# Design review: a minibinder for an Actinomycetota histidine phosphatase family protein

Target sequence: MLHVIRHGRTEANAAGLLLGHLDPELDDVGKRQALAVARAVGPVDRVISSPLLRTRRTAEAFTVRDGSHVEVDERWIEMDYGEFDGRALAEVSRETWEAWRADLDWAPPGGESHRALGLRVRAALKTCSRNRARVSSWWLHTYHPSRRPWPGP

Starting binder sequence: MERLRIEVRGRTIRIELRRDGDVIIVEVFDEDAPPADDDRRVSVEIKVDNVTVADVSAAIRRGVELQAAWDGGDPPVELPDLTDEIRRFLQ

In silico complex, binder last:
Amino acid sequence: MLHVIRHGRTEANAAGLLLGHLDPELDDVGKRQALAVARAVGPVDRVISSPLLRTRRTAEAFTVRDGSHVEVDERWIEMDYGEFDGRALAEVSRETWEAWRADLDWAPPGGESHRALGLRVRAALKTCSRNRARVSSWWLHTYHPSRRPWPGP
Amino acid sequence: MERLRIEVRGRTIRIELRRDGDVIIVEVFDEDAPPADDDRRVSVEIKVDNVTVADVSAAIRRGVELQAAWDGGDPPVELPDLTDEIRRFLQ
């Protein structure tokens, strides 16, 4: 079984900001979340993280329990939001989100498209599935095309 | 895709079941979470090779238990019988 777990909270998440490749640390709540989830998951064969601080710090909670190390896989990194990175979620219009979801090839200026994200994440998943190993991975919210608006209405 | 809602310890939990190629994805959301925490989800993936109702049920339980742990809750979590909903999804 592969567990896909979101990183712990950062101050930027608490402030309602859109986060891509901006690299804030976990806040105190995020550190507690990471420890709680690591305890609940229990022993795992592998811990894989994106290169971002928030995901690596969350993944480290798993290694404290069993002495394993965090593997980093760049393909699991959050979407590059380009010029949208760090914007308040409330400042991105519903029309912008809907247009963005309707066109898999559209990308924010300086960022990446949903199609590009999907291809690299799918490739990373195939690697995990081939080993029959129990794989735990950490990354920022994996963006899949969703029928729900972001953030949910 | 199959979308389910259950009540767990007074919270509304939404469960989304979908297939992506050879993988079944179970995503768990806390609908009562504050807006600043609306990204608190747990995904559990099942490799598809003769997947049973029991396999999907175990993944749902795991996802709900991990979501409860994220919110500081204690396992075990009592879940309703979702057999018919899971069968509908697997057809």
């Amino acid at each position: 079984m592969l567990h896909v777990i979101r990183h712990g909270r950062t101050e930027a998440n608490a402030a309602g900001l859109l986060l891509g490749h901006l690299d804030p640390e976990l806040d105190d709540v995020g550190k507690r979340q990471a420890l709680a989830v690591a305890r609940a998951v229990g022993p795992v064969d592998r811990v894989i993280s994106s290169p971002l601080l928030r995901t690596r710090r969350t993944a480290e909670a798993f290694t404290v329990r069993d002495g394993s190390h965090v593997e980093v896989d760049e393909r699991w990194i959050e979407m590059d939001y380009g010029e949208f990175d760090g914007r308040a979620l409330a400042e991105v219009s519903r029309e912008t989100w809907e247009a963005w979801r309707a066109d898999l090839d559209w990308a924010p200026p300086g960022g990446e498209s949903h199609r590009a994200l999907g291809l690299r994440v799918r490739a990373a998943l195939k690697t995990c599935s081939r080993n029959r190993a129990r794989v735990s991975s950490w990354w920022l919210h994996t963006y899949h095309p969703s029928r729900r608006p972001w953030p949910g209405p | 895709m199959e979308r389910l809602r259950i009540e767990v310890r007074g919270r509304t939990i939404r469960i989304e079941l979908r297939r992506d190629g050879d993988v079944i994805i179970v995503e768990v959301f806390d609908e009562d979470a504050p807006p600043a925490d609306d990204d608190r989800r747990v995904s559990v993936e099942i490799k598809v090779d003769n997947v049973t109702v029991a396999d999907v049920s175990a993944a749902i339980r795991r996802g709900v238990e991990l979501q409860a742990a994220w919110d500081g809750g204690d396992p075990p979590v009592e879940l309703p019988d979702l057999t018919d909903e899971i069968r509908r999804f697997l057809q």

All structures and binding changes described here are computational predictions, not laboratory measurements.

## The first helix and the pairing strand

The W70L variant, in the binder's first helix, leaves predicted affinity about the same. The tryptophan lies against target I5, R6, H7, G8, Q33 and V37, whereas leucine reaches only V37. The binder repositions and its I46 meets target M1, which may offset the loss. The starting design remains the current lead.

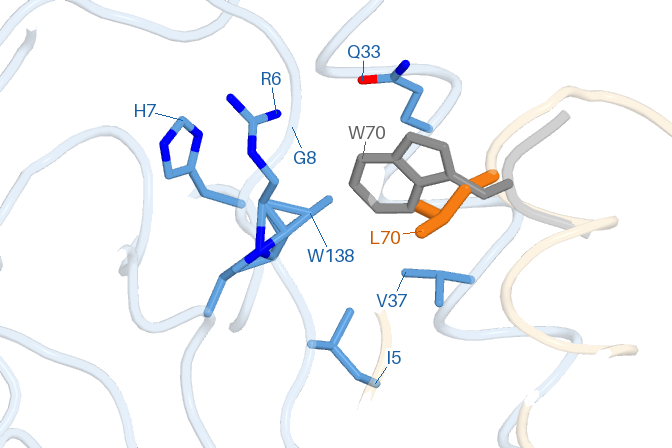
W70L beside target I5 to G8, Q33 and V37, with the old side chain gray, the new one orange and target residues blue. The close-ups each come from a single predicted structure, whose polar contacts are dashed; some don't hold up in repeat predictions, and the text doesn't count them.

Combining D38I in a binder loop with E45F in its fourth strand also gives little change in predicted binding. In an adjusted pose, I38 touches target R9 and N13, where aspartate had no lasting contact. F45 keeps the backbone hydrogen bond and side-chain contact with target L2, and adds V4 and L125. The extra contacts bring no net benefit, and neither mutation is kept.

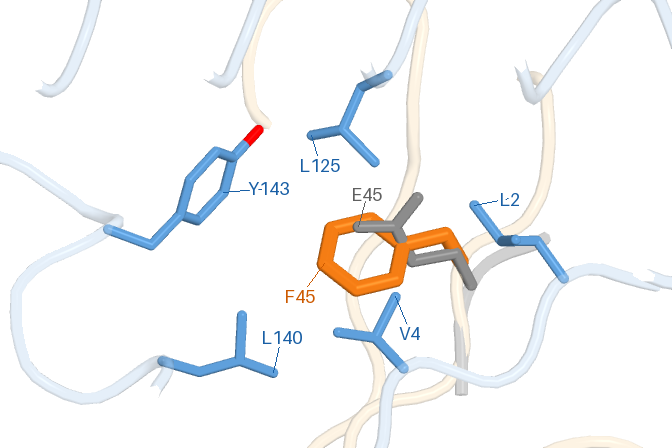
E45F with target L2, V4, L125, L140 and Y143.

With E45K and W70E together, predicted affinity is lower. The binder cannot be placed reliably, so its new contacts are unknown. Lysine beside target L2 and glutamate near target I5 and V37 would both put charge against nonpolar groups, but their effects cannot be separated.

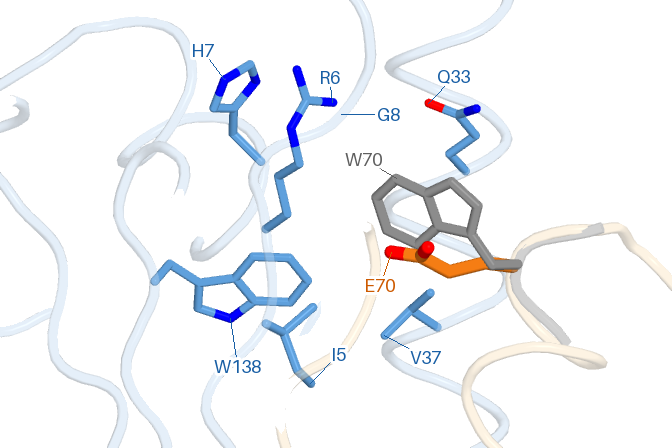
W70E laid onto the earlier pose, near target I5 to G8, Q33 and V37.

E45V alone is expected to make a stronger binder, and it becomes the current lead. Valine retains the backbone pairing and contact with target L2 and also reaches L125, while a change in pose brings binder I46 against target M1. A small, nonpolar residue that favors strands plausibly suits these leucines better than glutamate. Phenylalanine also reaches L125 without a gain, so either its bulk or the accompanying D38I may cancel the advantage.

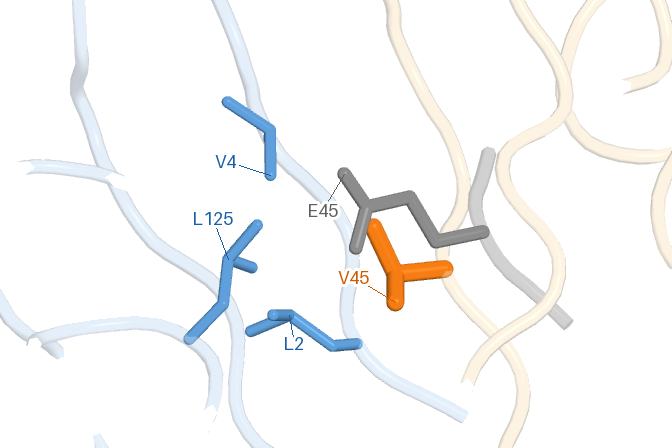
E45V with target L2, V4 and L125.

The D39N and R62Y variant has far weaker predicted binding and no dependable pose. In the current lead, binder D39 makes no consistent contact. Binder R62, however, lies against target M1, H3 and V41, and hydrogen-bonds to H3 and the backbone of A40 and V41. Tyrosine cannot reproduce arginine's spread of hydrogen-bond donors, making R62Y the likelier cause.

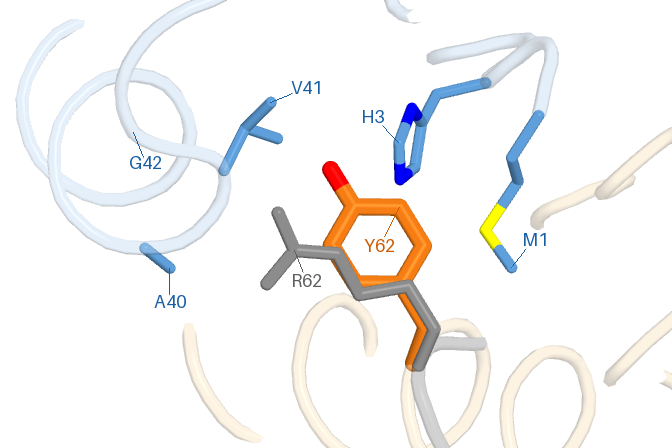
R62Y laid onto the earlier pose, near target M1, H3, A40 and V41.

For A36S with L66R, predicted affinity is much lower, and again the complex is uncertain. Binder A36 has no regular partner, while L66 sits against target H3, A40 and V41. Forcing a long, charged side chain into this largely nonpolar spot is the probable problem, although it is not tested alone.

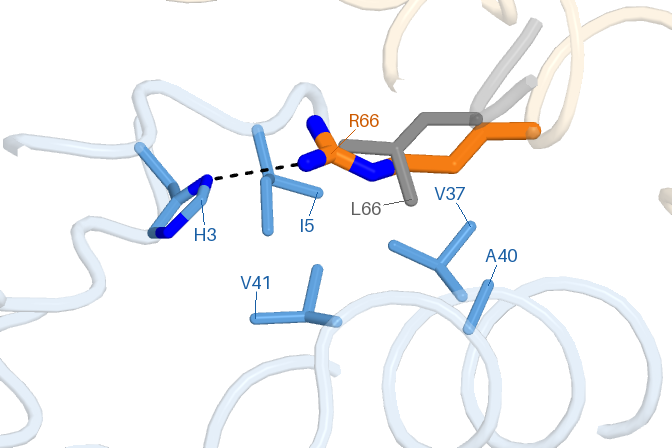
L66R among target H3, I5, V37, A40 and V41.

W70Y strengthens predicted binding and joins E45V in the current lead. Tyrosine gives up some of tryptophan's reach but stays against target Q33 and V37, and its hydroxyl hydrogen-bonds to the backbone of target R6. The binder also resettles, bringing its S43 against target V4. Since shrinking the residue to leucine makes little difference, the new hydrogen bond is a reasonable explanation.

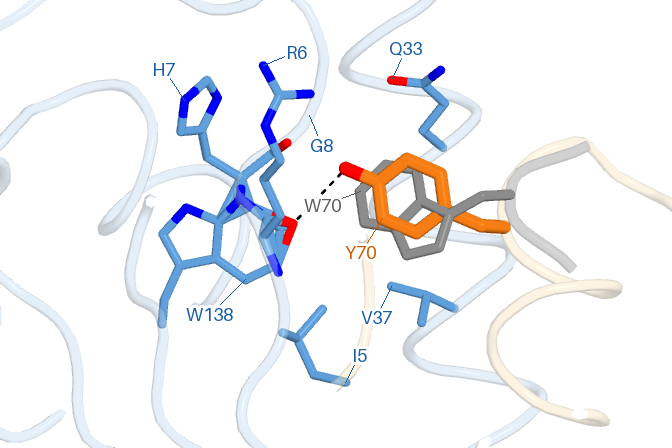
W70Y beside target I5 to G8, Q33 and V37.

## The sheet and its surroundings

V23F and V44L together raise predicted affinity, and both are carried forward. On the binder's third strand, V23 only grazes target S129, whereas phenylalanine lies along the target helix at L125, K126 and S129. On the fourth strand, L44 keeps target M1 and adds H3, which binder L66 stops touching. Both larger side chains plausibly bury more surface, and either could supply the gain.

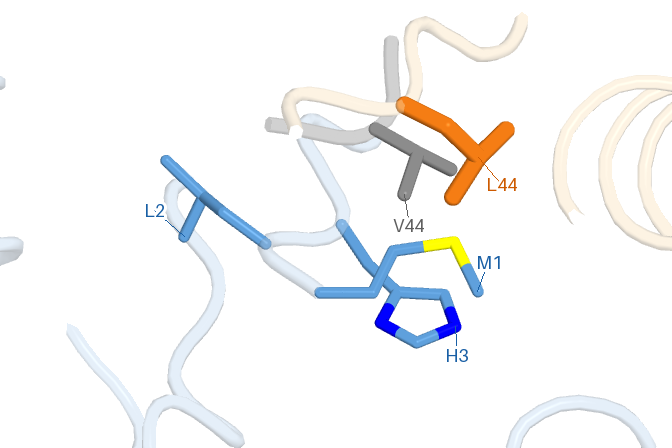
V44L with target M1, L2 and H3.

Predicted binding is weaker with R3H and E16D, in the binder's first and second strands. Neither position engages the target consistently before or after, and the only new contact is between binder Y70 and target I5. The contacts do not explain this result.

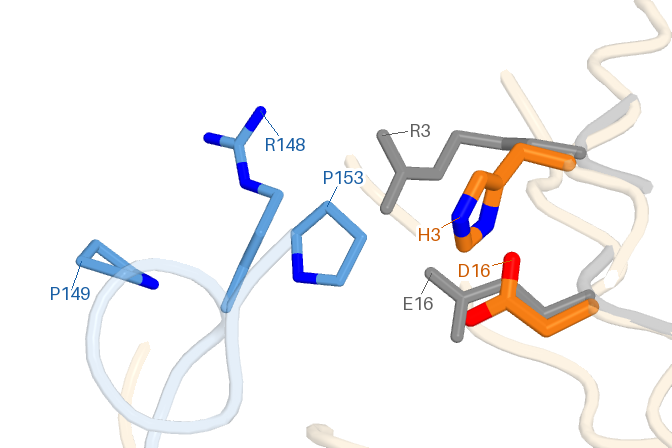
R3H and E16D with target R148, P149 and P153.

The variant carrying A33D, S43T and D71N is expected to be a weaker binder. Binder position 33 stays uninvolved, N71 loses a faint contact with target Q33, and T43 adds side-chain contact to its backbone pairing with target V4. As the binder moves, its D38 trades target R6 for a hydrogen bond to the R147 backbone, its R41 loses backbone pairing with R6, and its F23 leaves target S129. These indirect losses may account for the decline, but no single mutation can be blamed.

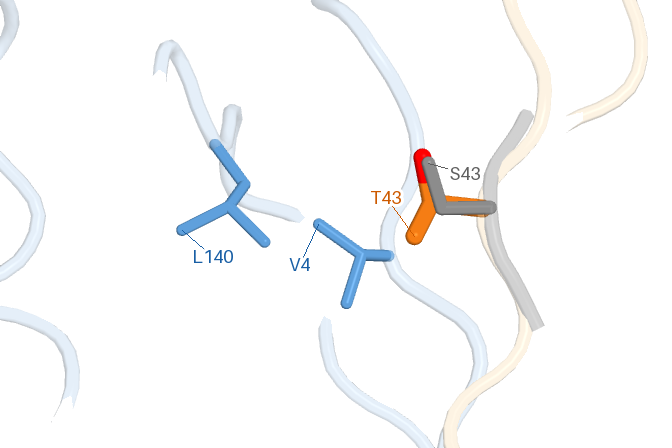
S43T with target V4 and L140.

F29G, S43L and Y70I together lower predicted affinity sharply. I70 touches only target V37, losing Q33 and the hydrogen bond to R6, while L43 keeps its pairing with target V4 and leans against it. In the altered pose, binder K47 leaves target S129 and binder R14 meets target W150. Losing the tyrosine probably matters, and glycine at binder position 29, though it has no target partner, could destabilize the sheet.

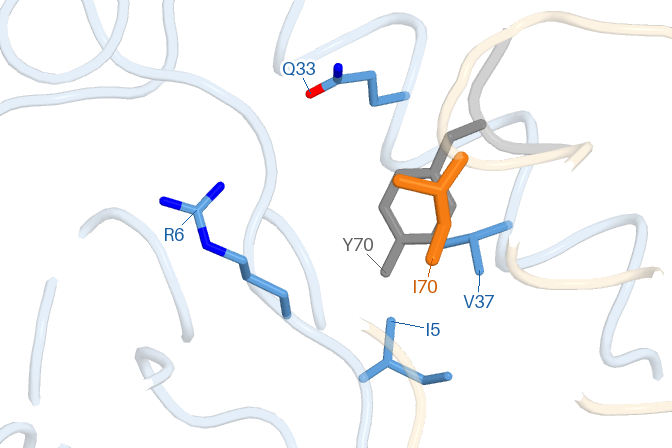
Y70I with target I5, R6, Q33 and V37.

## The loops and the region around target R6

D49E leaves predicted binding essentially unchanged and is not kept. This binder loop residue retains its charge and has no lasting target contact in either form. Binder D20 gains a contact with target R122, to no evident effect.

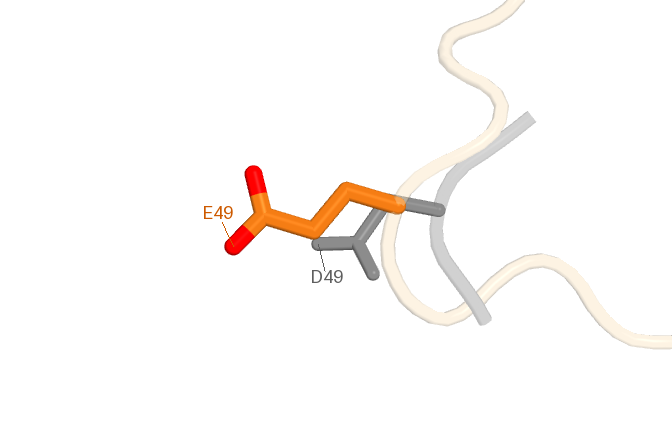
D49E, with no target residue close enough to be drawn.

With F23T, D37S and Y70F, predicted affinity falls. T23 loses the contacts with target L125, K126 and S129, and S37 loses a backbone hydrogen bond to target R6. F70 rests against target R6, H7, Q33 and V37 but lacks the hydroxyl that bonds to the R6 backbone. The binder also moves, and its R62 no longer bonds to target H3. Any of these losses could contribute.

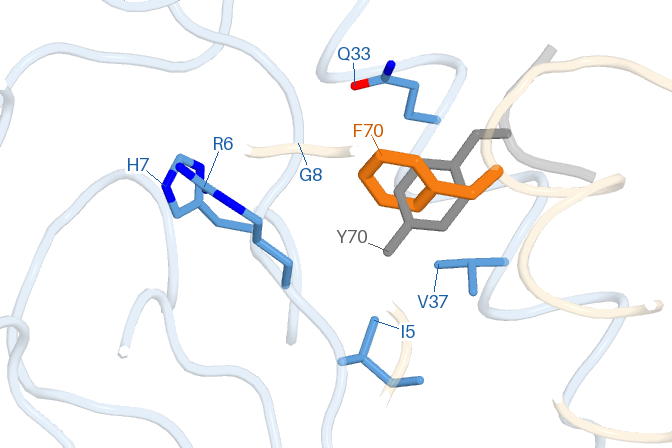
Y70F beside target I5 to G8, Q33 and V37.

R41Y with V42W is expected to give a far weaker binder. Y41 only brushes target R6, where arginine pairs backbone to backbone, and W42 touches target I5 as valine does. Binder D38 loses target R6, binder R62 loses its bond to target H3, and binder Y70 switches its hydrogen bonding from R6 to target Q33 and the H7 backbone. The bulky rings seem to push the binder out of its earlier alignment.

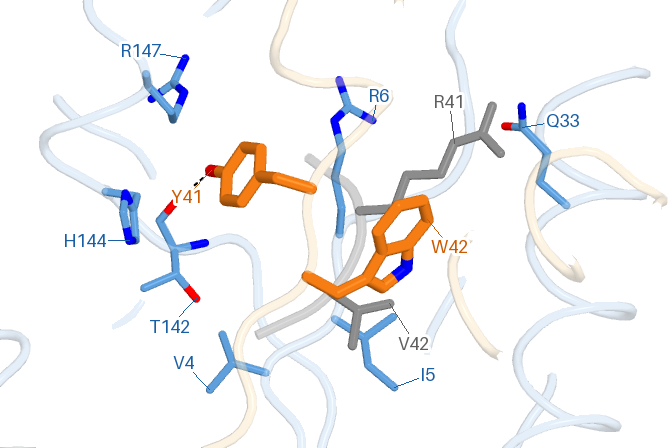
R41Y and V42W near target V4, I5, R6, Q33 and R147.

On its own, R41L weakens predicted binding. Backbone pairing with target R6 survives, but binder Y70 again moves from R6 to target H7 and Q33, and binder K47 leaves target S129. Arginine may therefore help indirectly, by supporting the arrangement around Y70.

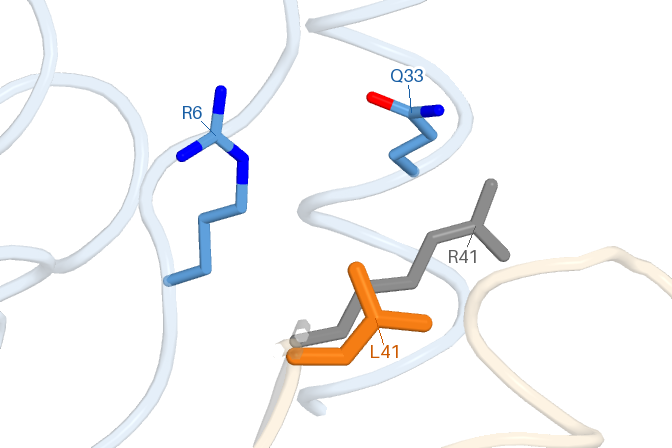
R41L with target R6 and Q33.

Predicted affinity is higher with P35Y, S43T and D84A, and this variant becomes the current lead. Where proline has no stable partner, Y35 hydrogen-bonds to target R9 and rests against A14. T43 keeps the pairing with target V4, A84 in the second helix makes no regular contact, and binder D38 loses its close packing with target R6. The new contacts point to P35Y, though no variant isolates it.

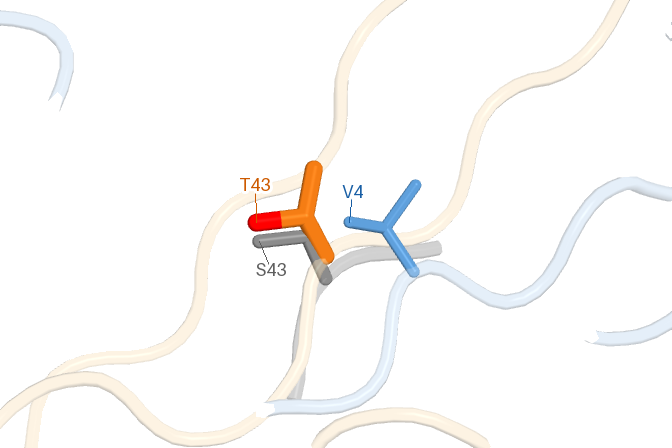
S43T with target V4.

## The whole interface

The best design carries V23F, P35Y, S43T, V44L, E45V, W70Y and D84A. Its predicted binding is far stronger than that of the starting design, and its interface is modelled with confidence.

Final binder sequence: MERLRIEVRGRTIRIELRRDGDFIIVEVFDEDAPYADDDRRVTLVIKVDNVTVADVSAAIRRGVELQAAYDGGDPPVELPDLTAEIRRFLQ

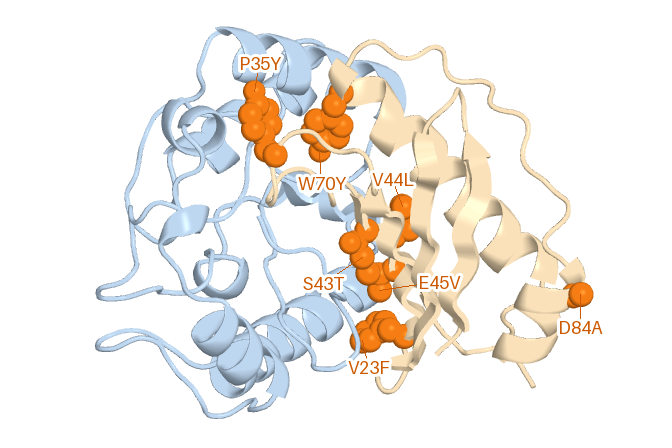
The final complex, with the target pale blue, the binder pale orange and side chains that differ from the start as orange spheres.

The predictions favor a binder whose backbone pairs with target L2, V4 and R6 through positions 45, 43 and 41. Along this stretch they prefer a compact nonpolar valine at 45 and arginine at 41, with no clear preference between serine and threonine at 43. Binder L44 against target M1 and H3, and F23 against the target helix from L125 to S129, are supported as a pair.

On the binder's first helix, the favored set is R62 for hydrogen bonds to target H3, A40 and V41, a nonpolar L66 beside A40 and V41, and Y70 with its hydroxyl on the target R6 backbone. In the binder loop, Y35 reaches target R9 and A14, while D37 and D38 form salt bridges with R6. The evidence for R62, L66 and these loop residues comes only from combined mutations.

The predictions disfavor variants with bulky rings at both 41 and 42, charge at 66 or 70, tyrosine at 62, or glycine within the sheet, though each comes with another change. Added contact alone is a poor guide: the favored designs extend the interface while keeping the backbone pairing and the hydrogen bonds around target R6.